The target is a predicted antitoxin from Cytophagales that contains a helix-turn-helix domain. Its binding site is a mostly helical surface, edged by loops, where charged side chains sit among hydrophobic ones.

Target sequence: MKNVTIPVEIPSDIMLALNESEEELKDHLQVAVAIMLFHEGKLTIGKAIQLSGLTRYEFEKSLAKSNLPVSNPSIEQVMADLETIKKL

The binder is an antibody Fv, made of a heavy and a light variable domain, and it starts as: VH: QVQLVQSGAEVKKPGSSVKVSCKASGGDTSGLVLSWVRQAPGQGLEYLGEVITASGGTNYNKKFKGRVTITADKSTSTAYMELSSLRSEDTAVYYCARDQLGTPFLAPDFEYWGQGTMVTVSS VL: DVVMTQSPLSLPVTLGQPASISCRSSQSPAEVSRFASVNWFQQRPGQSPRRLIYKTSNRSSGVPDRFSGSGSGTDFTLKISRVEAEDVGVYYCMQSSPLLATFGQGTKLEIK

All the structures and binding effects here come from a computer model, not from experiment. Residues are numbered sequentially along each chain rather than by an antibody convention.

At the start, the heavy chain grips the target helix that carries Tyr57, Glu60, Lys61 and Lys65, while light CDR-L1 lies against target Asp27, Val31 and Leu54. Each trial mutates the current lead, the best design so far, and is compared with it.

Trial 1 pairs heavy D28G in CDR-H1 with light L99N in CDR-L3. The aspartate only grazes target Asn67, and the leucine rests against target Tyr57. Predicted binding is about the same, so neither mutation is kept. The glycine has no stable partner and the asparagine just brushes target Glu58, which suggests that the leucine's packing is dispensable.

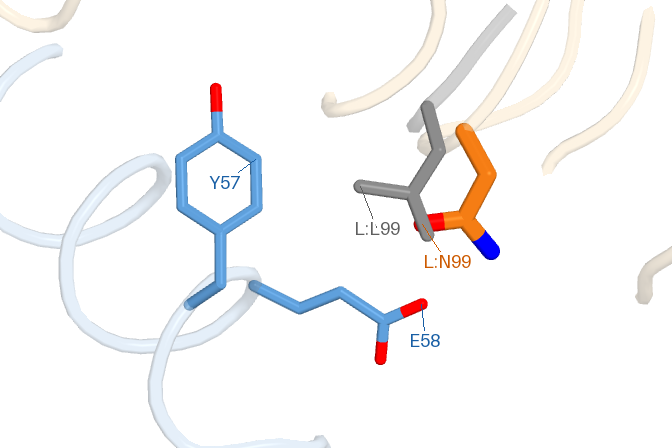
Light L99N beside target Tyr57 and Glu58, with the old side chain in gray, the new one in orange and target residues in blue. Dashes in these pictures mark polar contacts in a single prediction; the text follows the consensus of the predictions, so the two can differ.

In trial 2, light R34V replaces a CDR-L1 arginine that forms a salt bridge with target Asp27 and hydrogen bonds to the backbone of target Ser52 and Gly53. The variant scores level with the current lead and is set aside. Valine lies against target Glu24 and Asp27, and heavy Gly102 gains a backbone hydrogen bond with target Lys65. These contacts may offset the lost polar ones.

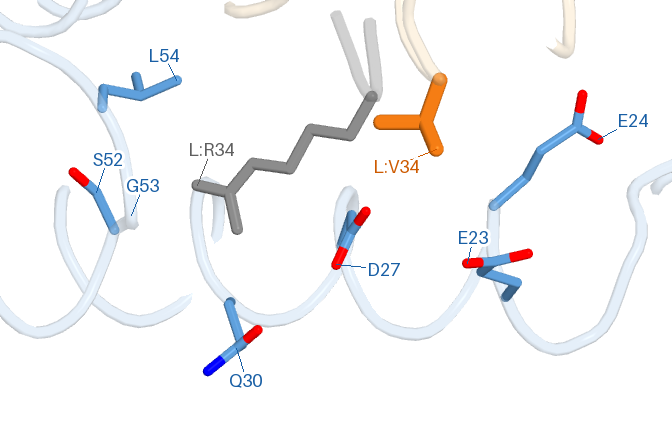
Light R34V with target Glu24, Asp27, Ser52 and Gly53.

Trial 3 makes heavy G31N in CDR-H1, where glycine has only faint contact with target Ala64 and Lys65. The predicted effect is positive, and this variant becomes the current lead. Asparagine settles against target Ala64, probably filling space that glycine leaves empty. Elsewhere, the backbone bond between heavy Gly102 and target Lys65 appears, while light Pro98 loses its packing with target Glu58.

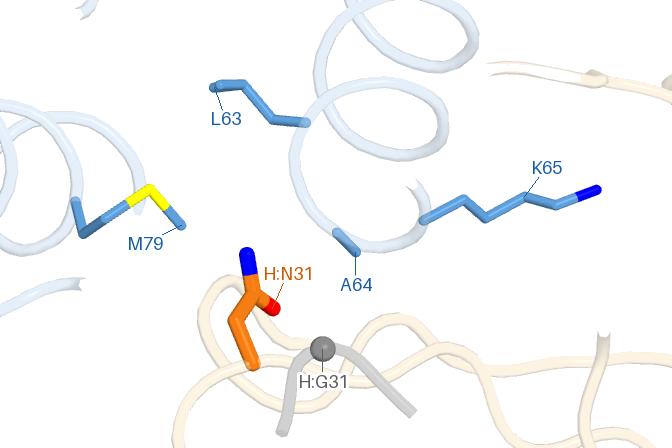
Heavy G31N near target Ala64 and Lys65.

Trial 4 reverses a charge in CDR-H2 with heavy E50K. The glutamate lies against target Tyr57 and Lys61, hydrogen bonding to the first and forming a salt bridge with the second. Predicted binding is far weaker, so glutamate stays. The model cannot place this variant reliably, but a likely cause is that lysine trades attraction to target Lys61 for repulsion.

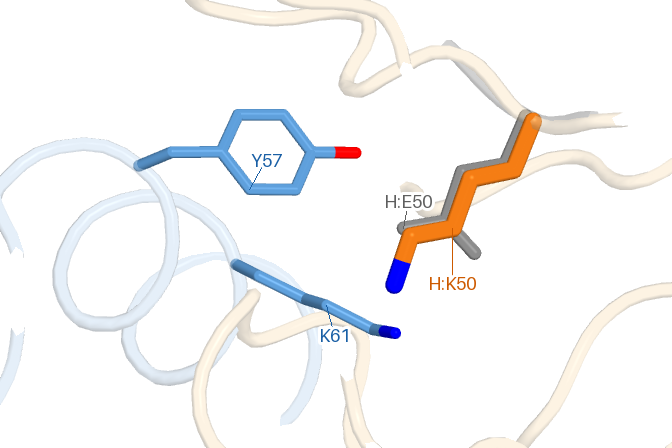
Heavy E50K, laid onto the earlier design's pose, with target Tyr57 and Lys61.

Trial 5 combines heavy A54F in CDR-H2 with heavy L101V in CDR-H3. The alanine scarcely reaches target Met79 and Glu83, and the leucine leans on target Asn67. The pair scores above the current lead, and both mutations are carried forward. Phenylalanine reaches target Val70 and valine keeps the Asn67 contact, though light Phe35 parts from target His28. Extra hydrophobic burial by the ring is a plausible reason, but the trial does not separate the two mutations.

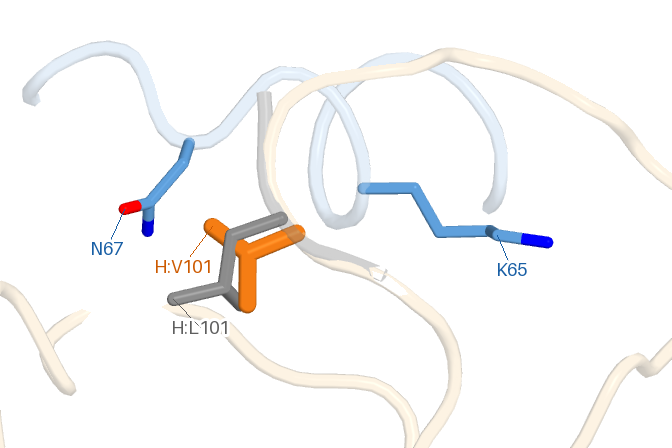
Heavy L101V next to target Lys65 and Asn67.

Trial 6 brings in heavy S55R and heavy D99L. The CDR-H2 serine hydrogen bonds to target Glu60, and the CDR-H3 aspartate forms a salt bridge with target Lys65. The predicted effect is strongly negative, and both are dropped. The binder shifts on the target, leaving arginine skimming Glu60 and leucine without a lasting contact, while heavy Glu50 loses its packing against target Lys61. Removing the salt bridge may be costly, although either mutation could drive the shift.

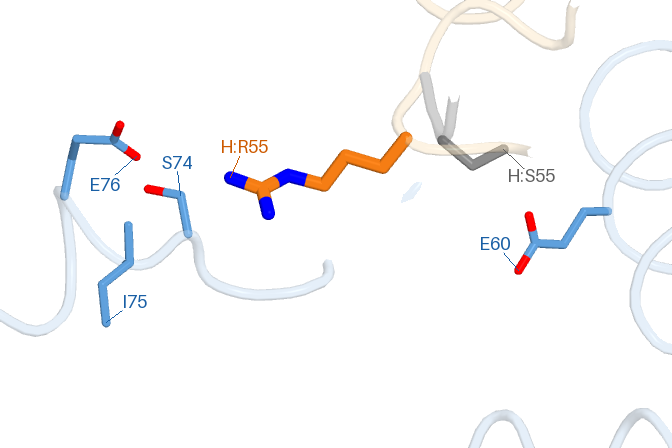
Heavy S55R with target Glu60, Ser74, Ile75 and Glu76.

Two charges flip in trial 7, through heavy E50R and light R34E. The original glutamate engages target Tyr57 and Lys61, and the original arginine pairs with target Asp27. This variant scores far below the current lead and is discarded. It has no trustworthy modelled placement, but each mutation would put like charges together. The heavy mutation might be enough, given how lysine fares at that position.

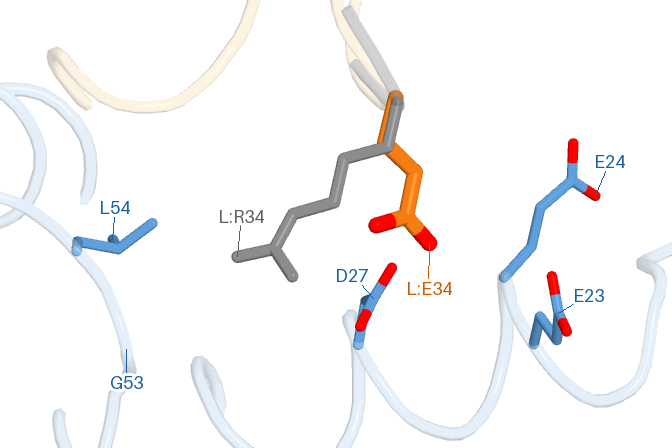
Light R34E, overlaid on the earlier design's pose, with target Glu23, Glu24 and Asp27.

Trial 8 alters CDR-H2 with heavy G57Y and heavy N59V. Both original residues face target Tyr57, the glycine at the edge of contact and the asparagine packed against it. Predicted binding is much weaker, and the current lead stands. The model finds no dependable arrangement from which to read new contacts. A bulky ring may crowd the target tyrosine, or the loop may need its glycine or asparagine to hold its shape.

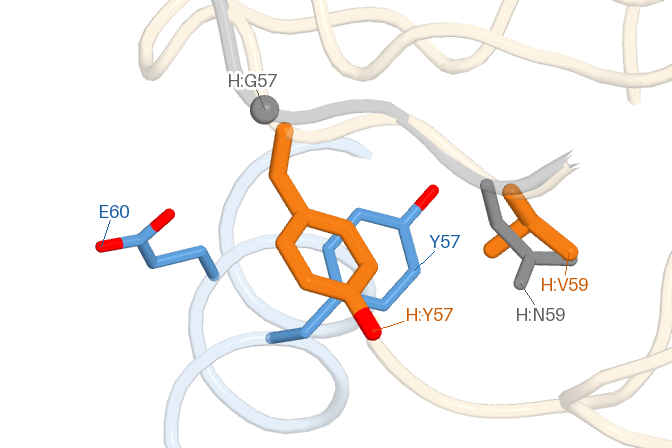
Heavy G57Y and N59V, placed on the earlier design's pose, with target Tyr57 and Glu60.

Trial 9 makes heavy L106P in CDR-H3. The leucine touches target Leu54, Glu58, Lys61 and Ser62, and its backbone hydrogen bonds to that lysine. Predicted binding is stronger, so proline joins the current lead. It keeps the backbone bond and the Glu58 contact, while light Phe35 picks up packing against target Asp27 and Val31. Since proline itself touches less of the target, the benefit may come from stiffening the loop or letting the light chain settle closer.

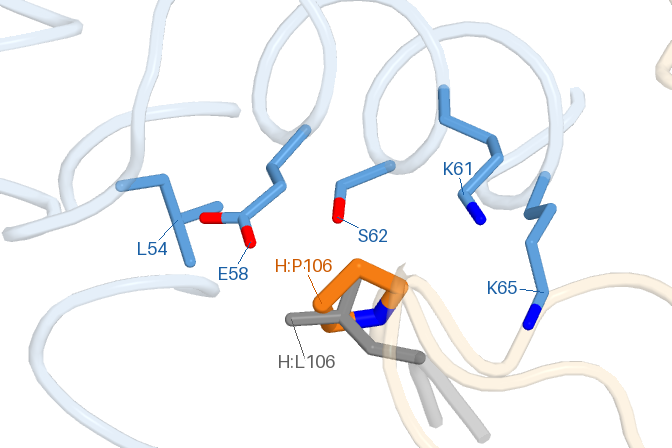
Heavy L106P among target Leu54, Glu58, Lys61 and Ser62.

Trial 10 stays in CDR-H3 with heavy V101L and heavy P104V. The valine at 101 contacts target Asn67, and the proline meets target Ser62 through packing and a backbone hydrogen bond. The predicted effect is neutral, and neither is retained. The restored leucine adds contact with target Lys65, while the new valine keeps the backbone bond and reaches target Val31, Ala32 and Ile35. Heavy Asp28 loses a backbone bond to target Asn67. A broader footprint does not necessarily improve the prediction.

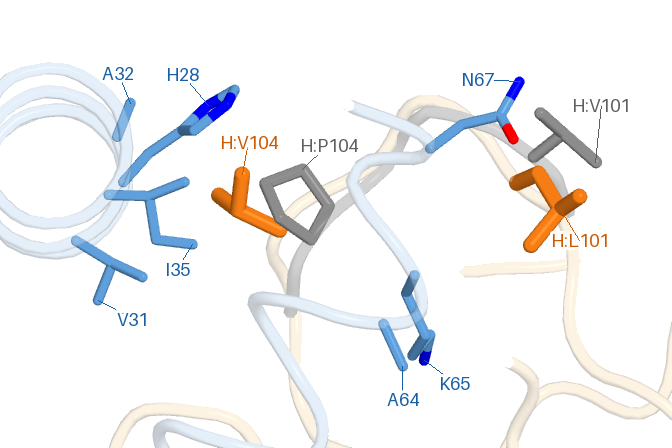
Heavy P104V and V101L with target Val31, Ala32, Ile35, Lys65 and Asn67.

Trial 11 introduces two tryptophans, heavy S30W in CDR-H1 and heavy T58W in CDR-H2. The serine sits against target Val70, and the threonine lightly brushes target Tyr57. The variant scores below the current lead and is not kept. Each tryptophan merely repeats its predecessor's contact, while heavy Phe54 loses target Val70 and heavy Asp28 loses its bond to target Asn67. The added bulk may displace neighbors without offering anything in return.

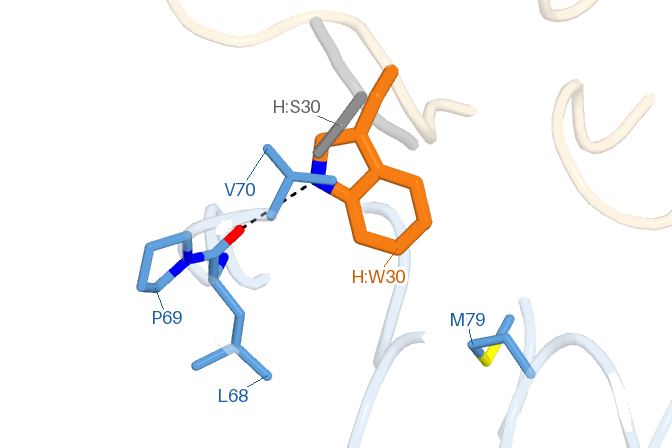
Heavy S30W beside target Leu68, Pro69, Val70 and Met79.

In trial 12, heavy N31G and heavy V33I change CDR-H1 residues that rest on target Ala64 and Lys61, respectively. The predicted effect is negative, so both are left out. Isoleucine spans target Lys61, Ala64 and Lys65, but glycine hardly reaches the target, and heavy Asp28 and Ser30 lose their holds on target Asn67 and Val70. Undoing the gain of trial 3 could explain this, leaving the isoleucine's own effect uncertain.

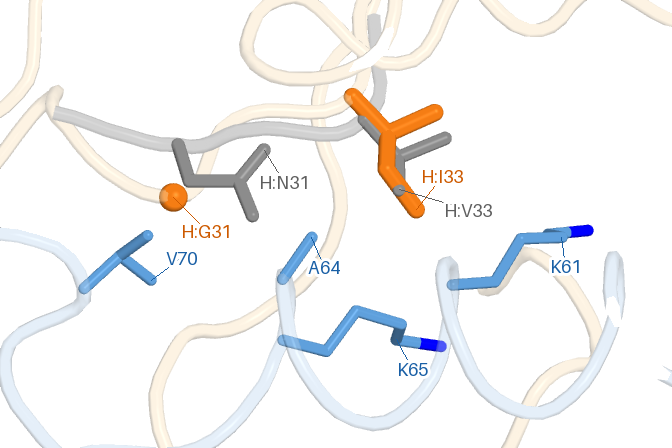
Heavy V33I and N31G with target Lys61, Ala64, Lys65 and Val70.

Trial 13 replaces two arginines through heavy R98Y and light R34K. The first, at the base of CDR-H3, grazes target Asn67, while the second pairs with target Asp27 and bonds to the backbone of target Gly53. Predicted binding weakens, and both arginines stay. Tyrosine finds no consistent partner, and lysine touches target Asp27 without a salt bridge. Heavy Asp28, Ser30 and Pro104 also lose contacts. Because valine is tolerated at light 34, disturbed heavy loops seem the likelier cause, though neither mutation is tested alone.

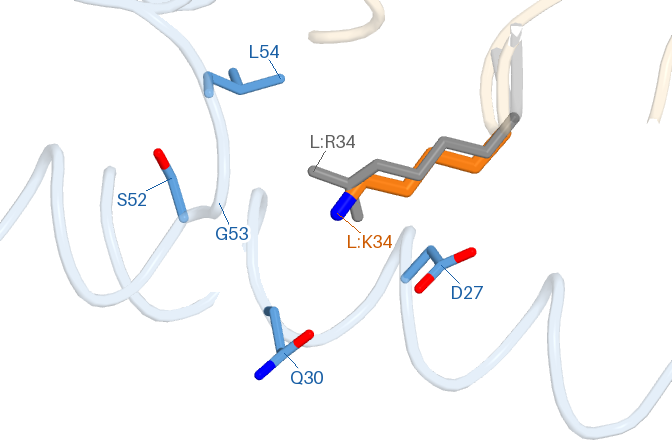
Light R34K near target Asp27, Gln30 and Gly53.

Trial 14 tests heavy I52F in CDR-H2, where isoleucine nestles among target Tyr57, Glu60 and Lys61. The variant scores below the current lead, which keeps its isoleucine. Phenylalanine retains those partners and adds target Ala64, and heavy Asp109 gains a salt bridge with target Lys65. However, heavy Glu50 no longer packs against target Tyr57, and heavy Ser55 loses its bond to target Glu60. The ring is probably too large to fit without moving its neighbors.

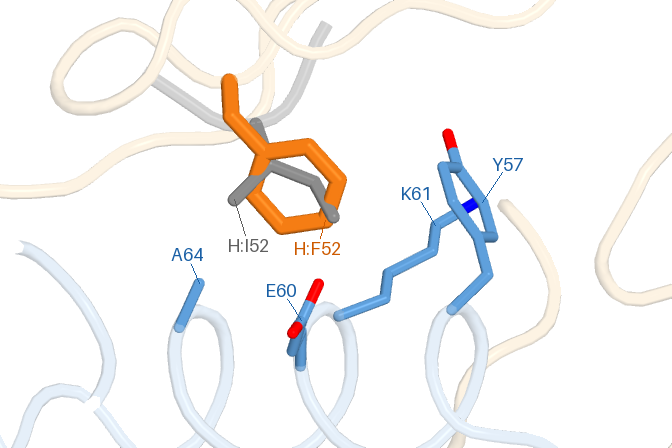
Heavy I52F among target Tyr57, Glu60, Lys61 and Ala64.

Trial 15 makes heavy S55M, removing the hydroxyl that bonds to target Glu60. Predicted binding is essentially unchanged, and serine remains. Methionine extends to target Met79 and Leu82, apparently exchanging a hydrogen bond for hydrophobic contact of similar worth.

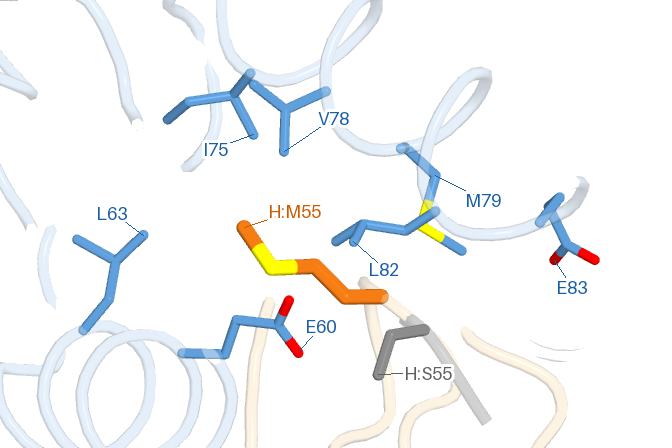
Heavy S55M with target Glu60, Met79 and Leu82.

Trial 16 joins heavy S55E to light R34H, replacing the serine that bonds to target Glu60 and the arginine that engages target Asp27 and Gly53. The pair scores about even with the current lead and is not adopted. Glutamate lies against target Glu60 and Met79, despite sharing the former's charge. Histidine contacts target Glu23, Glu24 and Asp27, hydrogen bonding to Asp27 and, through its backbone, to target His28. Both positions seem adaptable, although opposing effects could be cancelling.

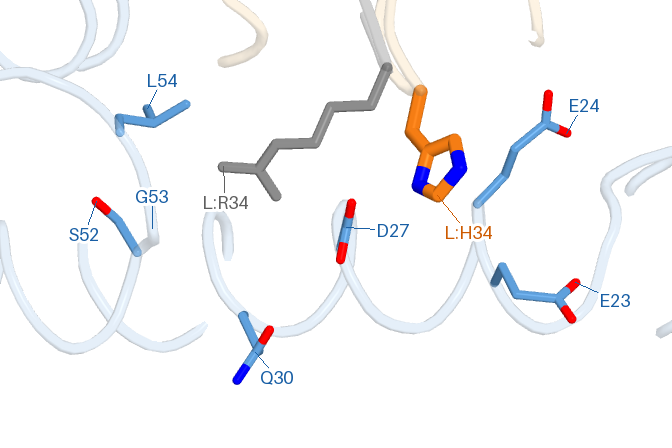
Light R34H beside target Glu23, Glu24 and Asp27.

The best design overall comes from trial 9 and carries heavy G31N, A54F, L101V and L106P. Its predicted binding is far stronger than that of the starting design, with moderate confidence in the modelled interface.

Final sequence: VH: QVQLVQSGAEVKKPGSSVKVSCKASGGDTSNLVLSWVRQAPGQGLEYLGEVITFSGGTNYNKKFKGRVTITADKSTSTAYMELSSLRSEDTAVYYCARDQVGTPFPAPDFEYWGQGTMVTVSS VL: DVVMTQSPLSLPVTLGQPASISCRSSQSPAEVSRFASVNWFQQRPGQSPRRLIYKTSNRSSGVPDRFSGSGSGTDFTLKISRVEAEDVGVYYCMQSSPLLATFGQGTKLEIK

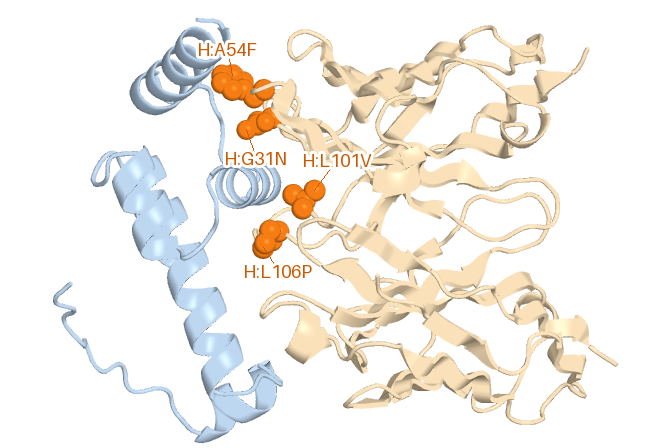
The whole final complex, with the target in pale blue, the binder in pale orange and the side chains that differ from the start as orange spheres.

The predictions favor a binder that complements the target helix from Tyr57 to Lys65 in both charge and shape. The clearest preference is for glutamate at heavy 50, facing target Tyr57 and Lys61. Aspartate at heavy 99 appears to serve target Lys65 similarly, though that evidence comes from a paired mutation. Around them, the model prefers isoleucine to phenylalanine at heavy 52, asparagine at heavy 31 against target Ala64, and proline at heavy 106, in a loop that holds the helix through backbone hydrogen bonds. Heavy Phe54 and Val101 are favored as a pair, the ring meeting target Val70 and Met79 and the valine meeting target Asn67.

There is more freedom at heavy 55 and light 34, where a polar bond can be traded for other contacts at little predicted cost. The predictions argue against a positive charge at heavy 50 and against a return to glycine at heavy 31. They also discourage new aromatic bulk around target Tyr57, shown directly at heavy 52 and suggested by the paired mutations involving heavy 57 and 58.